# Shaping a minibinder against an archaeal RelE/StbE toxin

The binder covers a surface formed by the target's N-terminal segment, the strand that follows it and a neighbouring helical face, where hydrophobic side chains lie beside a cluster of positive charges. The target is an archaeal mRNA interferase toxin of the RelE/StbE family, from a type II toxin-antitoxin system.

Target sequence: MNIPYEFELTETLENKFKKLQKKDRVLLIACRKKIFEIINNPYHYKHLKYEDRFRVHVRSSFILTYRVMEERKLVIFLDIEHHDNAYL

Starting binder, a helical protein of 93 residues: SEEEEEEELIEIMDNFGRIVEAIVSELLRILKEGPGILTEEEKQKIFEEIMKLARAFLKFAALMFEPDGVSEESRELAKRIKRKAEEAEELMA

The two are predicted to dock like this:
């Protein structure tokens, strides 16, 4: 196992995860698994062309976004949104 | 199923915790036995690695398993990892 990056979640994402605990636990579990994958390999996924953000599909219809602070070896998880809303 | 997915996540956590605890234990041993062997730069790098690993695991555990999702094994691993990180801090003081 590689040394994982440290990570933080934005307040927006933390609040959404609290809601998902009751509303869509399967999505929450999938997000947690994806977070684990990302902290072990943050550069595997597509970088947004115009912004310093990465985006990853979770359960086909949701987008988890994050930023990597490479100098600190830190991943900041920004938000989870339905695919229709994630590209704005 | 949701139960199968949750069990998988628990196994991921337990495995992550076991690996982190093993690495942190070895790094802590090296830090304790290092006077006269390690440079100050080497000591600082080992300390920082202990802290980064411990913080990554403890953060993952704290944010992923609310309110009752942490296995007994991961709970015990978290206590041991936290104590080892505190011990490293004491050594560097």
């Amino acid at each position: 196992m590689n040394i994982p990056y440290e990570f933080e979640l934005t307040e927006t994402l933390e609040n959404k995860f609290k809601k998902l605990q009751k509303k869509d636990r399967v999505l929450l579990i999938a997000c947690r698994k994806k977070i684990f994958e990302i902290i072990n390999n943050p550069y595997h996924y597509k970088h947004l062309k115009y912004e310093d953000r990465f985006r990853v599909h979770v359960r086909s219809s949701f987008i988890l976004t994050y930023r990597v602070m490479e100098e600190r070896k830190l991943v900041i998880f920004l938000d989870i949104e339905h695919h229709d809303n994630a590209y704005l | 199923s949701e139960e199968e997915e949750e069990e998988e996540l628990i196994e991921i956590m337990d495995n992550f915790g076991r690996i982190v605890e093993a690495i942190v234990s070895e790094l802590l041993r090296i830090l304790k036995e290092g006077p006269g062997i390690l440079t100050e730069e080497e000591k600082q790098k080992i300390f920082e690695e202990i802290m980064k690993l411990a913080r990554a695991f403890l953060k993952f555990a704290a944010l992923m398993f609310e309110p009752d999702g942490v296995s007994e094994e991961s709970r015990e691993l978290a206590k041991r990892i936290k104590r080892k990180a505190e011990e490293a801090e004491e050594l560097m003081a």

All structures and binding effects here are predictions from modelled interfaces, not measurements. Each round makes one or more substitutions in the working design, the best binder so far, and compares the variant with it.

## Round 1: Leu9Glu

Leu9, in the binder's first helix, rests against target Ile29, Arg32 and Lys33. In predicted binding, the Leu9Glu variant is impaired, and it is set aside.

Glutamate forms a salt bridge with target Arg32 and still meets Ile29, but loses Lys33. The new ion pair probably cannot repay the cost of partly burying a charge.

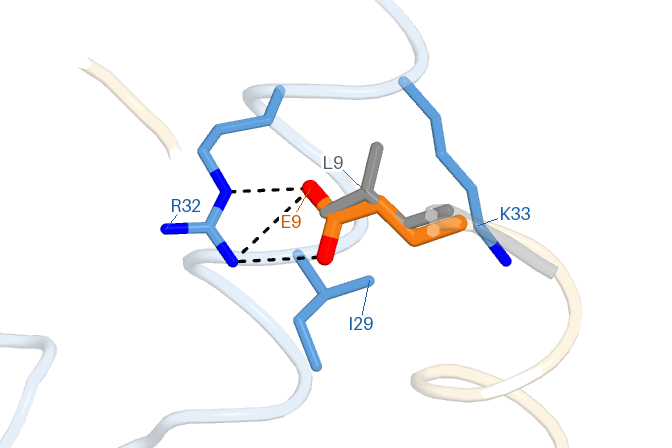
Leu9Glu beside target Ile29, Arg32 and Lys33, with the old side chain in gray, the new one in orange and target residues in blue. Here and below, any dashes link polar atoms that lie close in one sampled model; the text follows the consensus of the predictions, so the two can differ.

## Round 2: Lys52Gln

Lys52, in the binder's second helix, only grazes target Glu6. With Lys52Gln, the binder is predicted to hold the target far more tightly, and this variant becomes the working design.

Glutamine lies against target Ile3 and Lys73 and hydrogen-bonds to the backbone of Pro4. Its shorter, neutral side chain seems to fit a site that lysine leaves unused.

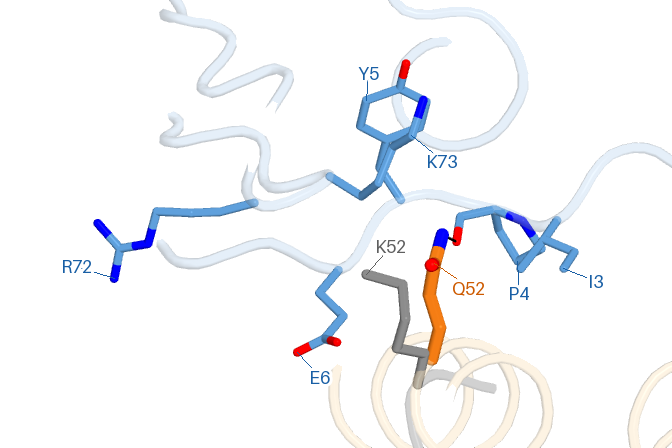
Lys52Gln with target Ile3, Pro4, Glu6 and Lys73.

## Round 3: Gln52Leu

Binder Gln52 now contacts target Ile3, Lys73 and the Pro4 backbone. If Gln52Leu is introduced, binding is expected to weaken sharply, so glutamine stays.

Leucine merely brushes target Ile3 and Glu6. It is similar in size to glutamine, but its branched, nonpolar side chain cannot form hydrogen bonds, which suggests that shape and polarity matter here.

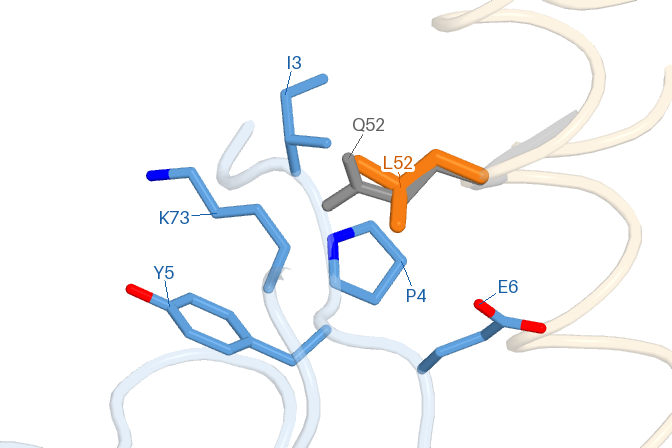
Gln52Leu with target Ile3, Pro4, Glu6 and Lys73.

## Round 4: Ala56Tyr

Ala56, one turn further along the binder's second helix, sits against target Pro4. The Ala56Tyr variant's computed affinity is much lower than that of the working design, and alanine is retained.

Tyrosine meets target Glu6 instead. Some contacts appear elsewhere, but binder Gln52 loses its hold on target Ile3 and the Pro4 backbone. The large ring probably crowds this closely fitted region.

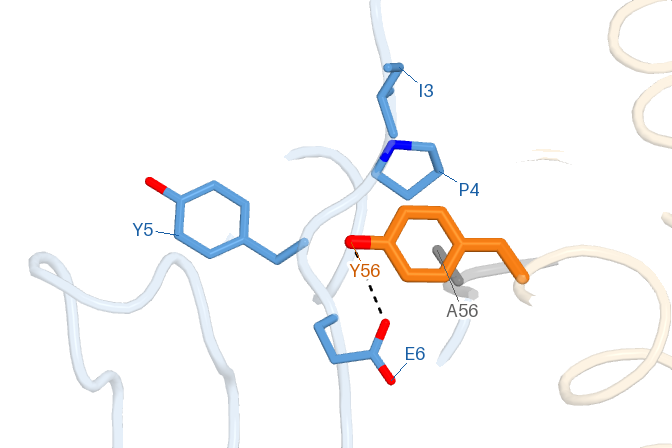
Ala56Tyr with target Ile3, Pro4, Tyr5 and Glu6.

## Round 5: Leu9Asp, Ile12Glu and Leu63Met

In the binder's first helix, Leu9 touches target Ile29, Arg32 and Lys33, while Ile12 touches target Phe36. Leu63, in its second helix, contacts target Phe7, Phe17, Arg32 and Ile35. Tested together, Leu9Asp, Ile12Glu and Leu63Met are predicted to come out far behind the working design, and none is kept.

The variant cannot be placed reliably on the target. Two new carboxylates on a hydrophobic face are a plausible cause, although the three effects cannot be separated.

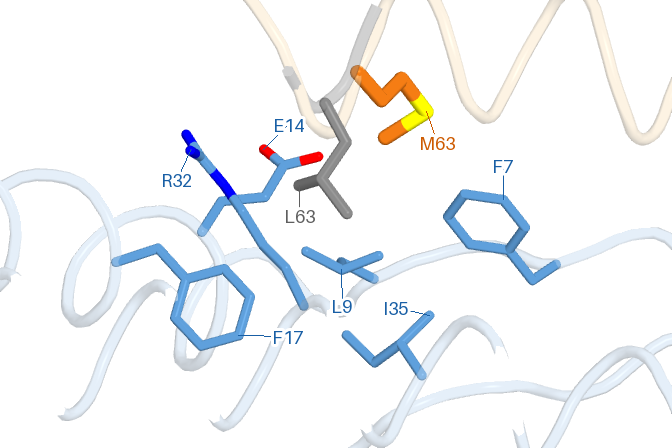
Leu63Met with target Phe7, Leu9, Phe17, Arg32 and Ile35.

## Round 6: Gln52Arg

Arginine replaces the binder glutamine that engages target Ile3, Pro4 and Lys73. Set against the working design, the Gln52Arg variant is a weaker binder in the prediction and is dropped.

Arginine lies against target Glu6 and gives up the glutamine's contacts, while binder Phe60 loses target Ile35. Like lysine, this long cation appears to fit poorly in the present setting.

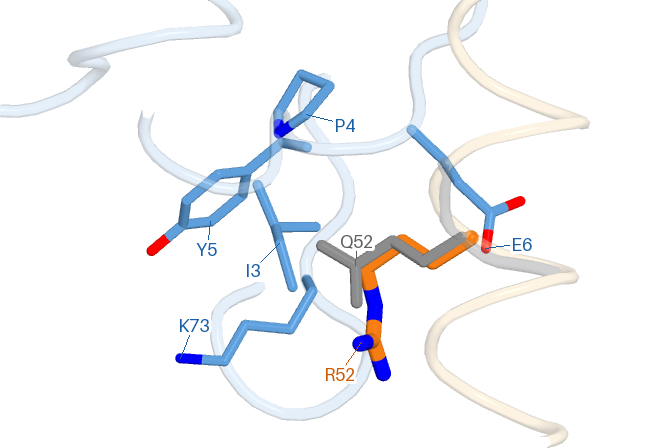
Gln52Arg with target Ile3, Pro4, Glu6 and Lys73.

## Round 7: Glu2Arg

Glu2, at the start of the binder's first helix, touches target Val26 and forms a salt bridge with Arg25. Modelled binding is impaired in the Glu2Arg variant, so glutamate remains.

Arginine keeps target Val26 but loses Arg25, and binder Glu6 picks up target Ile29. Replacing an attractive pair with two like charges is the likely penalty.

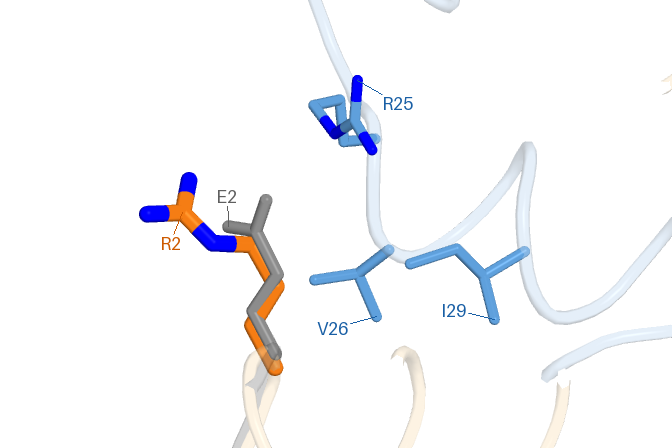
Glu2Arg with target Arg25, Val26 and Ile29.

## Round 8: Glu6Leu, Lys59Arg and Phe65Lys

Binder Glu6, in the first helix, pairs with target Arg25, and binder Lys59, in the second, leans on target Phe7. The binder's loop residue Phe65 has no lasting target contact. With Glu6Leu, Lys59Arg and Phe65Lys, the resulting binder is predicted to be tighter than the working design, and all three are carried forward.

Leu6 trades the salt bridge for nonpolar contact with target Ile29, while binder Asp68 now pairs with target Arg25. Arg59 keeps target Phe7 and adds a salt bridge to Glu14. Lys65 has no steady partner. The new packing and ion pairs may both help, but no single substitution can be credited.

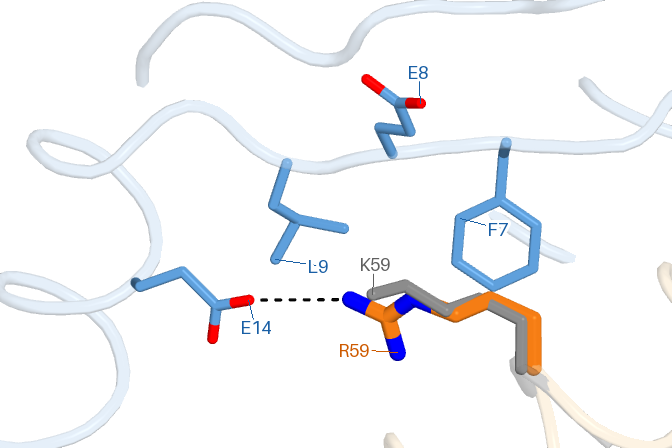
Lys59Arg with target Phe7, Glu8, Leu9 and Glu14.

## Round 9: Gly69Glu

Gly69 lies in a binder loop and makes no persistent contact with the target. If Gly69Glu is introduced, binding is predicted to improve, and the substitution joins the working design.

Glutamate hydrogen-bonds to target Gln21 and forms salt bridges with Arg25 and Arg32. Reaching this basic patch apparently outweighs losses elsewhere, including the salt bridge from binder Arg55 to target Glu6.

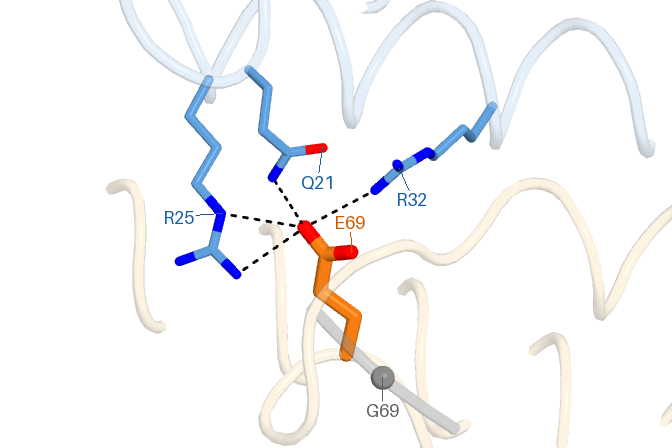
Gly69Glu with target Gln21, Arg25 and Arg32.

## Round 10: Leu53Ala

Leu53, in the binder's second helix, covers target Ile3 and Pro4. Leu53Ala is expected to come out about level with the working design, which stays as it is.

Alanine scarcely reaches either residue, but binder Gln52 gains a hydrogen bond to the backbone of target Ile3. That bond may offset the lost packing, or the leucine may contribute little.

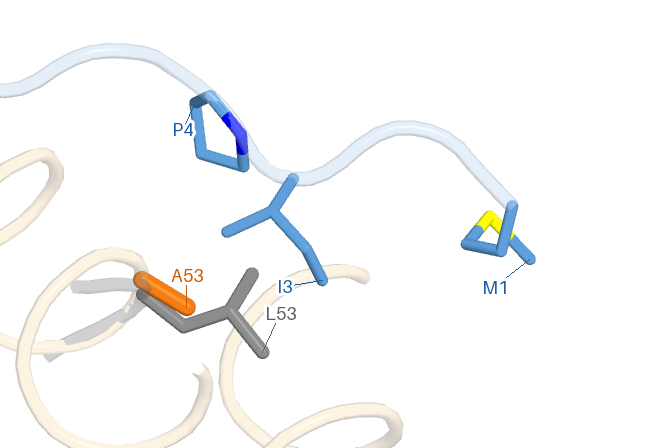
Leu53Ala with target Met1, Ile3 and Pro4.

## Round 11: Val20Ile, Leu53Ala and Arg75Lys

Binder Val20, in the first helix, skims target Met1, and binder Leu53 covers target Ile3 and Pro4. Arg75, in the binder's third helix, has no regular target partner. The variant with Val20Ile, Leu53Ala and Arg75Lys is modelled as roughly equivalent to the working design and is not adopted.

Ile20 reaches target Pro4, Ala53 retains target Ile3, and Lys75 remains unengaged. The larger residue at position 20 may make up for the smaller one at 53.

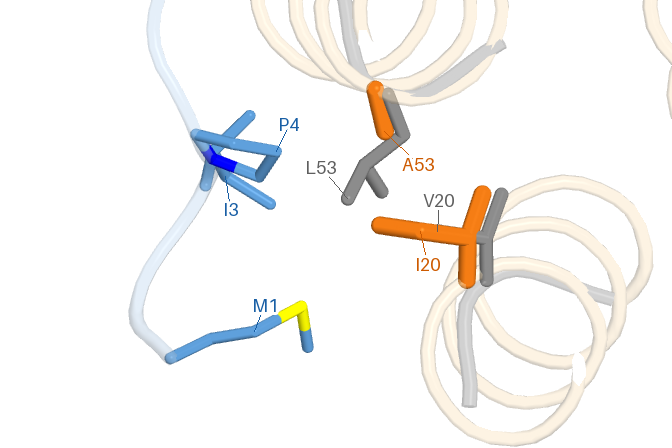
Leu53Ala and Val20Ile with target Met1, Ile3 and Pro4.

## Round 12: Leu63Phe

Binder Leu63 nestles among target Phe7, Leu9, Arg32 and Ile35, with a backbone hydrogen bond to Arg32. Predicted binding is impaired for Leu63Phe, and leucine is kept.

Phenylalanine preserves these contacts and adds target Phe17, while binder Phe60 loses target Ile35. The ring may be too bulky, but the contacts alone do not explain the result.

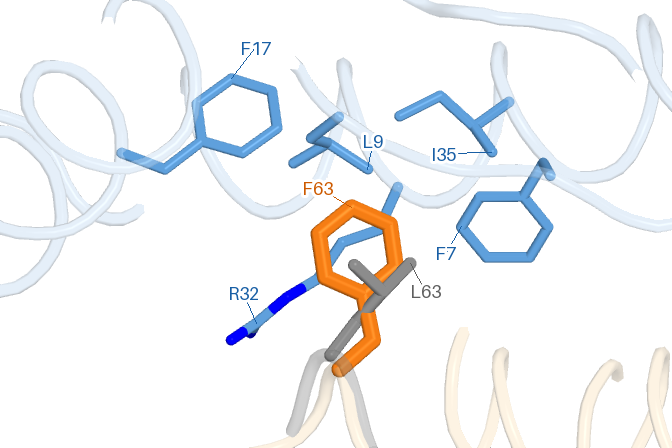
Leu63Phe with target Phe7, Leu9, Phe17, Arg32 and Ile35.

## Round 13: Leu6Val

Binder Leu6 rests on target Ile29. With Leu6Val, the binder is computed to be about as tight as the working design, which keeps leucine.

Valine still reaches target Ile29. Binder Glu5 now touches it too, while losing its backbone hydrogen bond to target Lys33. A smaller side chain seems sufficient here.

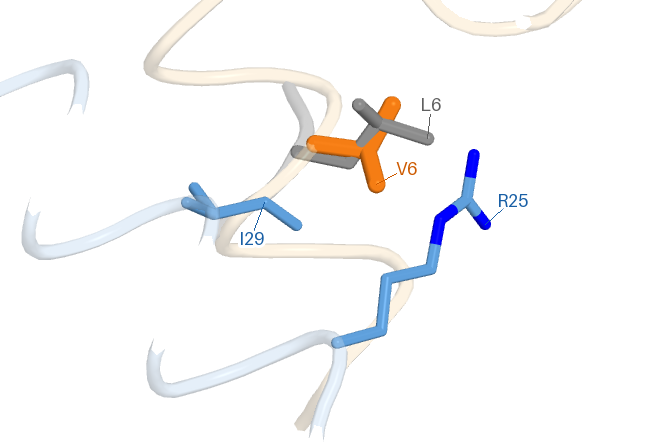
Leu6Val with target Arg25 and Ile29.

## Round 14: Leu9Lys

Binder Leu9 lies against target Ile29, Arg32 and Lys33. If Leu9Lys is introduced, binding is predicted to weaken greatly, so leucine stays.

No dependable bound arrangement emerges. Lysine presumably suffers both from burial of its charge and from repulsion by the basic target residues, whereas glutamate here could at least form a salt bridge.

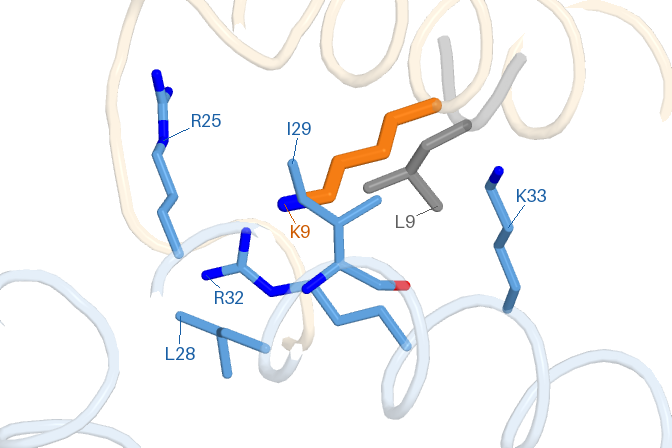
Leu9Lys, laid onto the working design's pose, with target Arg25, Ile29, Arg32 and Lys33.

## Round 15: Ile19Ala

Ile19, in the binder's first helix, touches target Met1. The Ile19Ala variant's predicted affinity is about the same as that of the working design, and isoleucine remains.

Alanine also contacts target Met1, suggesting that extra bulk adds little at the tip of the target chain.

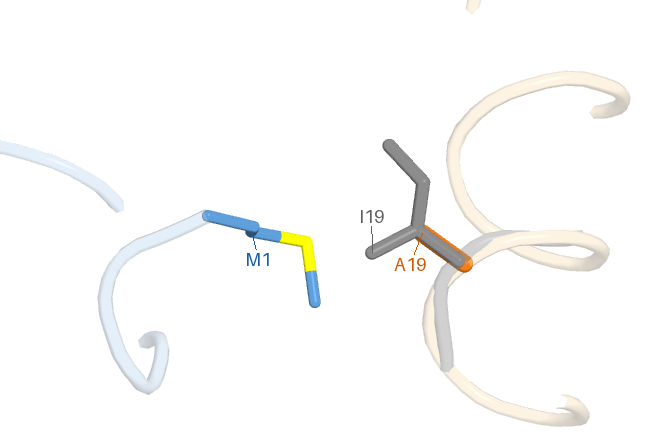
Ile19Ala with target Met1.

## Round 16: Leu6Gln, Ile19Met and Ala56Ile

Binder Leu6, Ile19 and Ala56 touch target Ile29, Met1 and Pro4, respectively. Together, Leu6Gln, Ile19Met and Ala56Ile are expected to finish roughly level with the working design, and they are not carried forward.

Each new residue keeps the old partner. Gln6 adds a hydrogen bond to target Arg25, and Ile56 extends to target Tyr5 and Glu6. Binder Gln52, however, loses target Lys73 and its bond to the Pro4 backbone. Gains and losses may cancel.

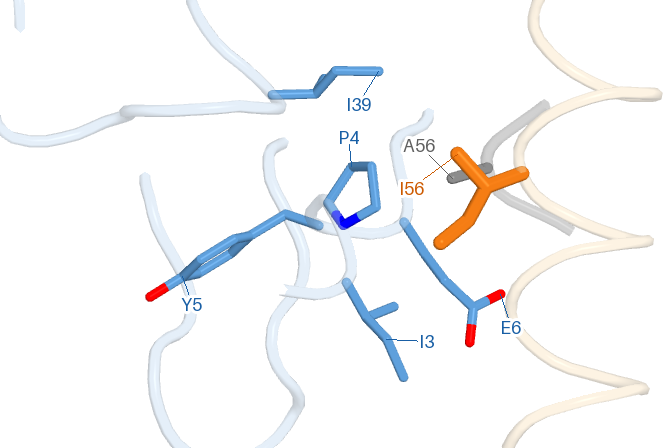
Ala56Ile with target Pro4, Tyr5 and Glu6.

## Round 17: Gln52Arg, Ala56Val and Glu66Gln

Binder Gln52 engages target Ile3, Pro4 and Lys73, and binder Ala56 also meets Pro4. The binder's loop residue Glu66 lightly touches target Gln21 and Arg25. Set against the working design, the variant with Gln52Arg, Ala56Val and Glu66Gln is predicted to bind about equally well and does not replace it.

Arg52 contacts target Ile3, forms a salt bridge with Glu6 and hydrogen-bonds to the Lys73 backbone. Val56 meets target Pro4 and Glu6, and Gln66 meets target Gln21. Since Gln52Arg alone is unfavourable in round 6, its effect seems to depend on the surrounding sequence.

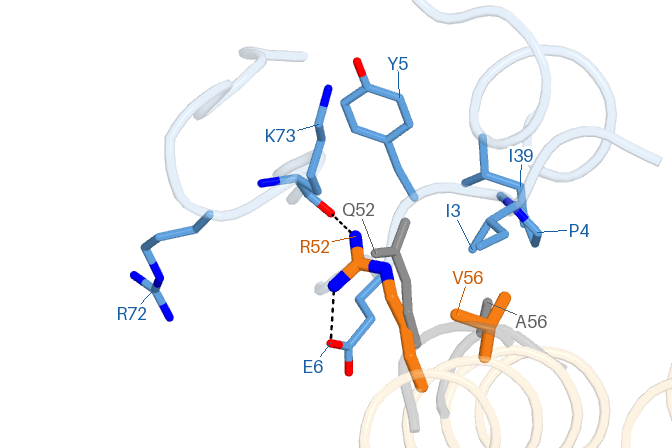
Gln52Arg and Ala56Val with target Ile3, Pro4, Glu6 and Lys73.

## What this target wants from a binder

The best design overall is the one from round 9, carrying Glu6Leu, Lys52Gln, Lys59Arg, Phe65Lys and Gly69Glu. Its interface is modelled with confidence, and its predicted binding is far better than that of the starting binder.

Final sequence: SEEEELEELIEIMDNFGRIVEAIVSELLRILKEGPGILTEEEKQKIFEEIMQLARAFLRFAALMKEPDEVSEESRELAKRIKRKAEEAEELMA

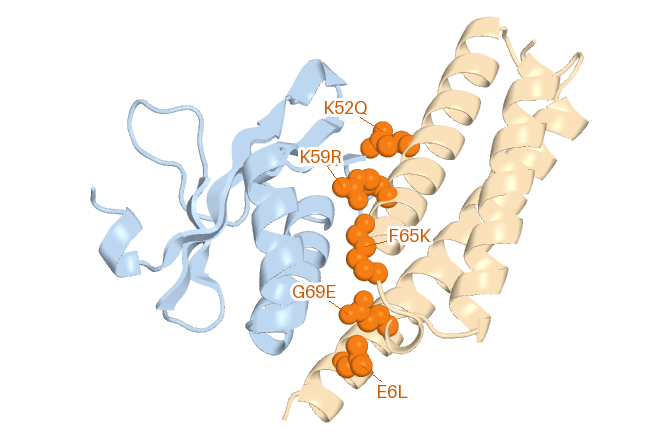
The final complex, with the target in pale blue, the binder in pale orange and the side chains that differ from the start as orange spheres.

The predictions favor a hydrophobic centre, with binder Leu9 against target Ile29 and binder Leu63 beside target Phe7 and Ile35. Binder Ile12, Phe16 and Phe60 cover target Phe36, although none is tested alone.

Around this centre they favor matched polar groups: glutamate at binder positions 2 and 69 for the target's basic patch, and glutamine at 52 for its N-terminal segment. Binder Leu6 and Arg59 are supported as part of a combination with Lys65, while positions 6, 19 and 53 tolerate smaller side chains. Alanine suits position 56, where valine and isoleucine are accepted alongside other substitutions.

The changes to avoid in the binder, according to these predictions, are a charge of either sign at 9, a positive charge at 2, leucine or an unsupported basic residue at 52, and aromatic bulk at 56 or 63.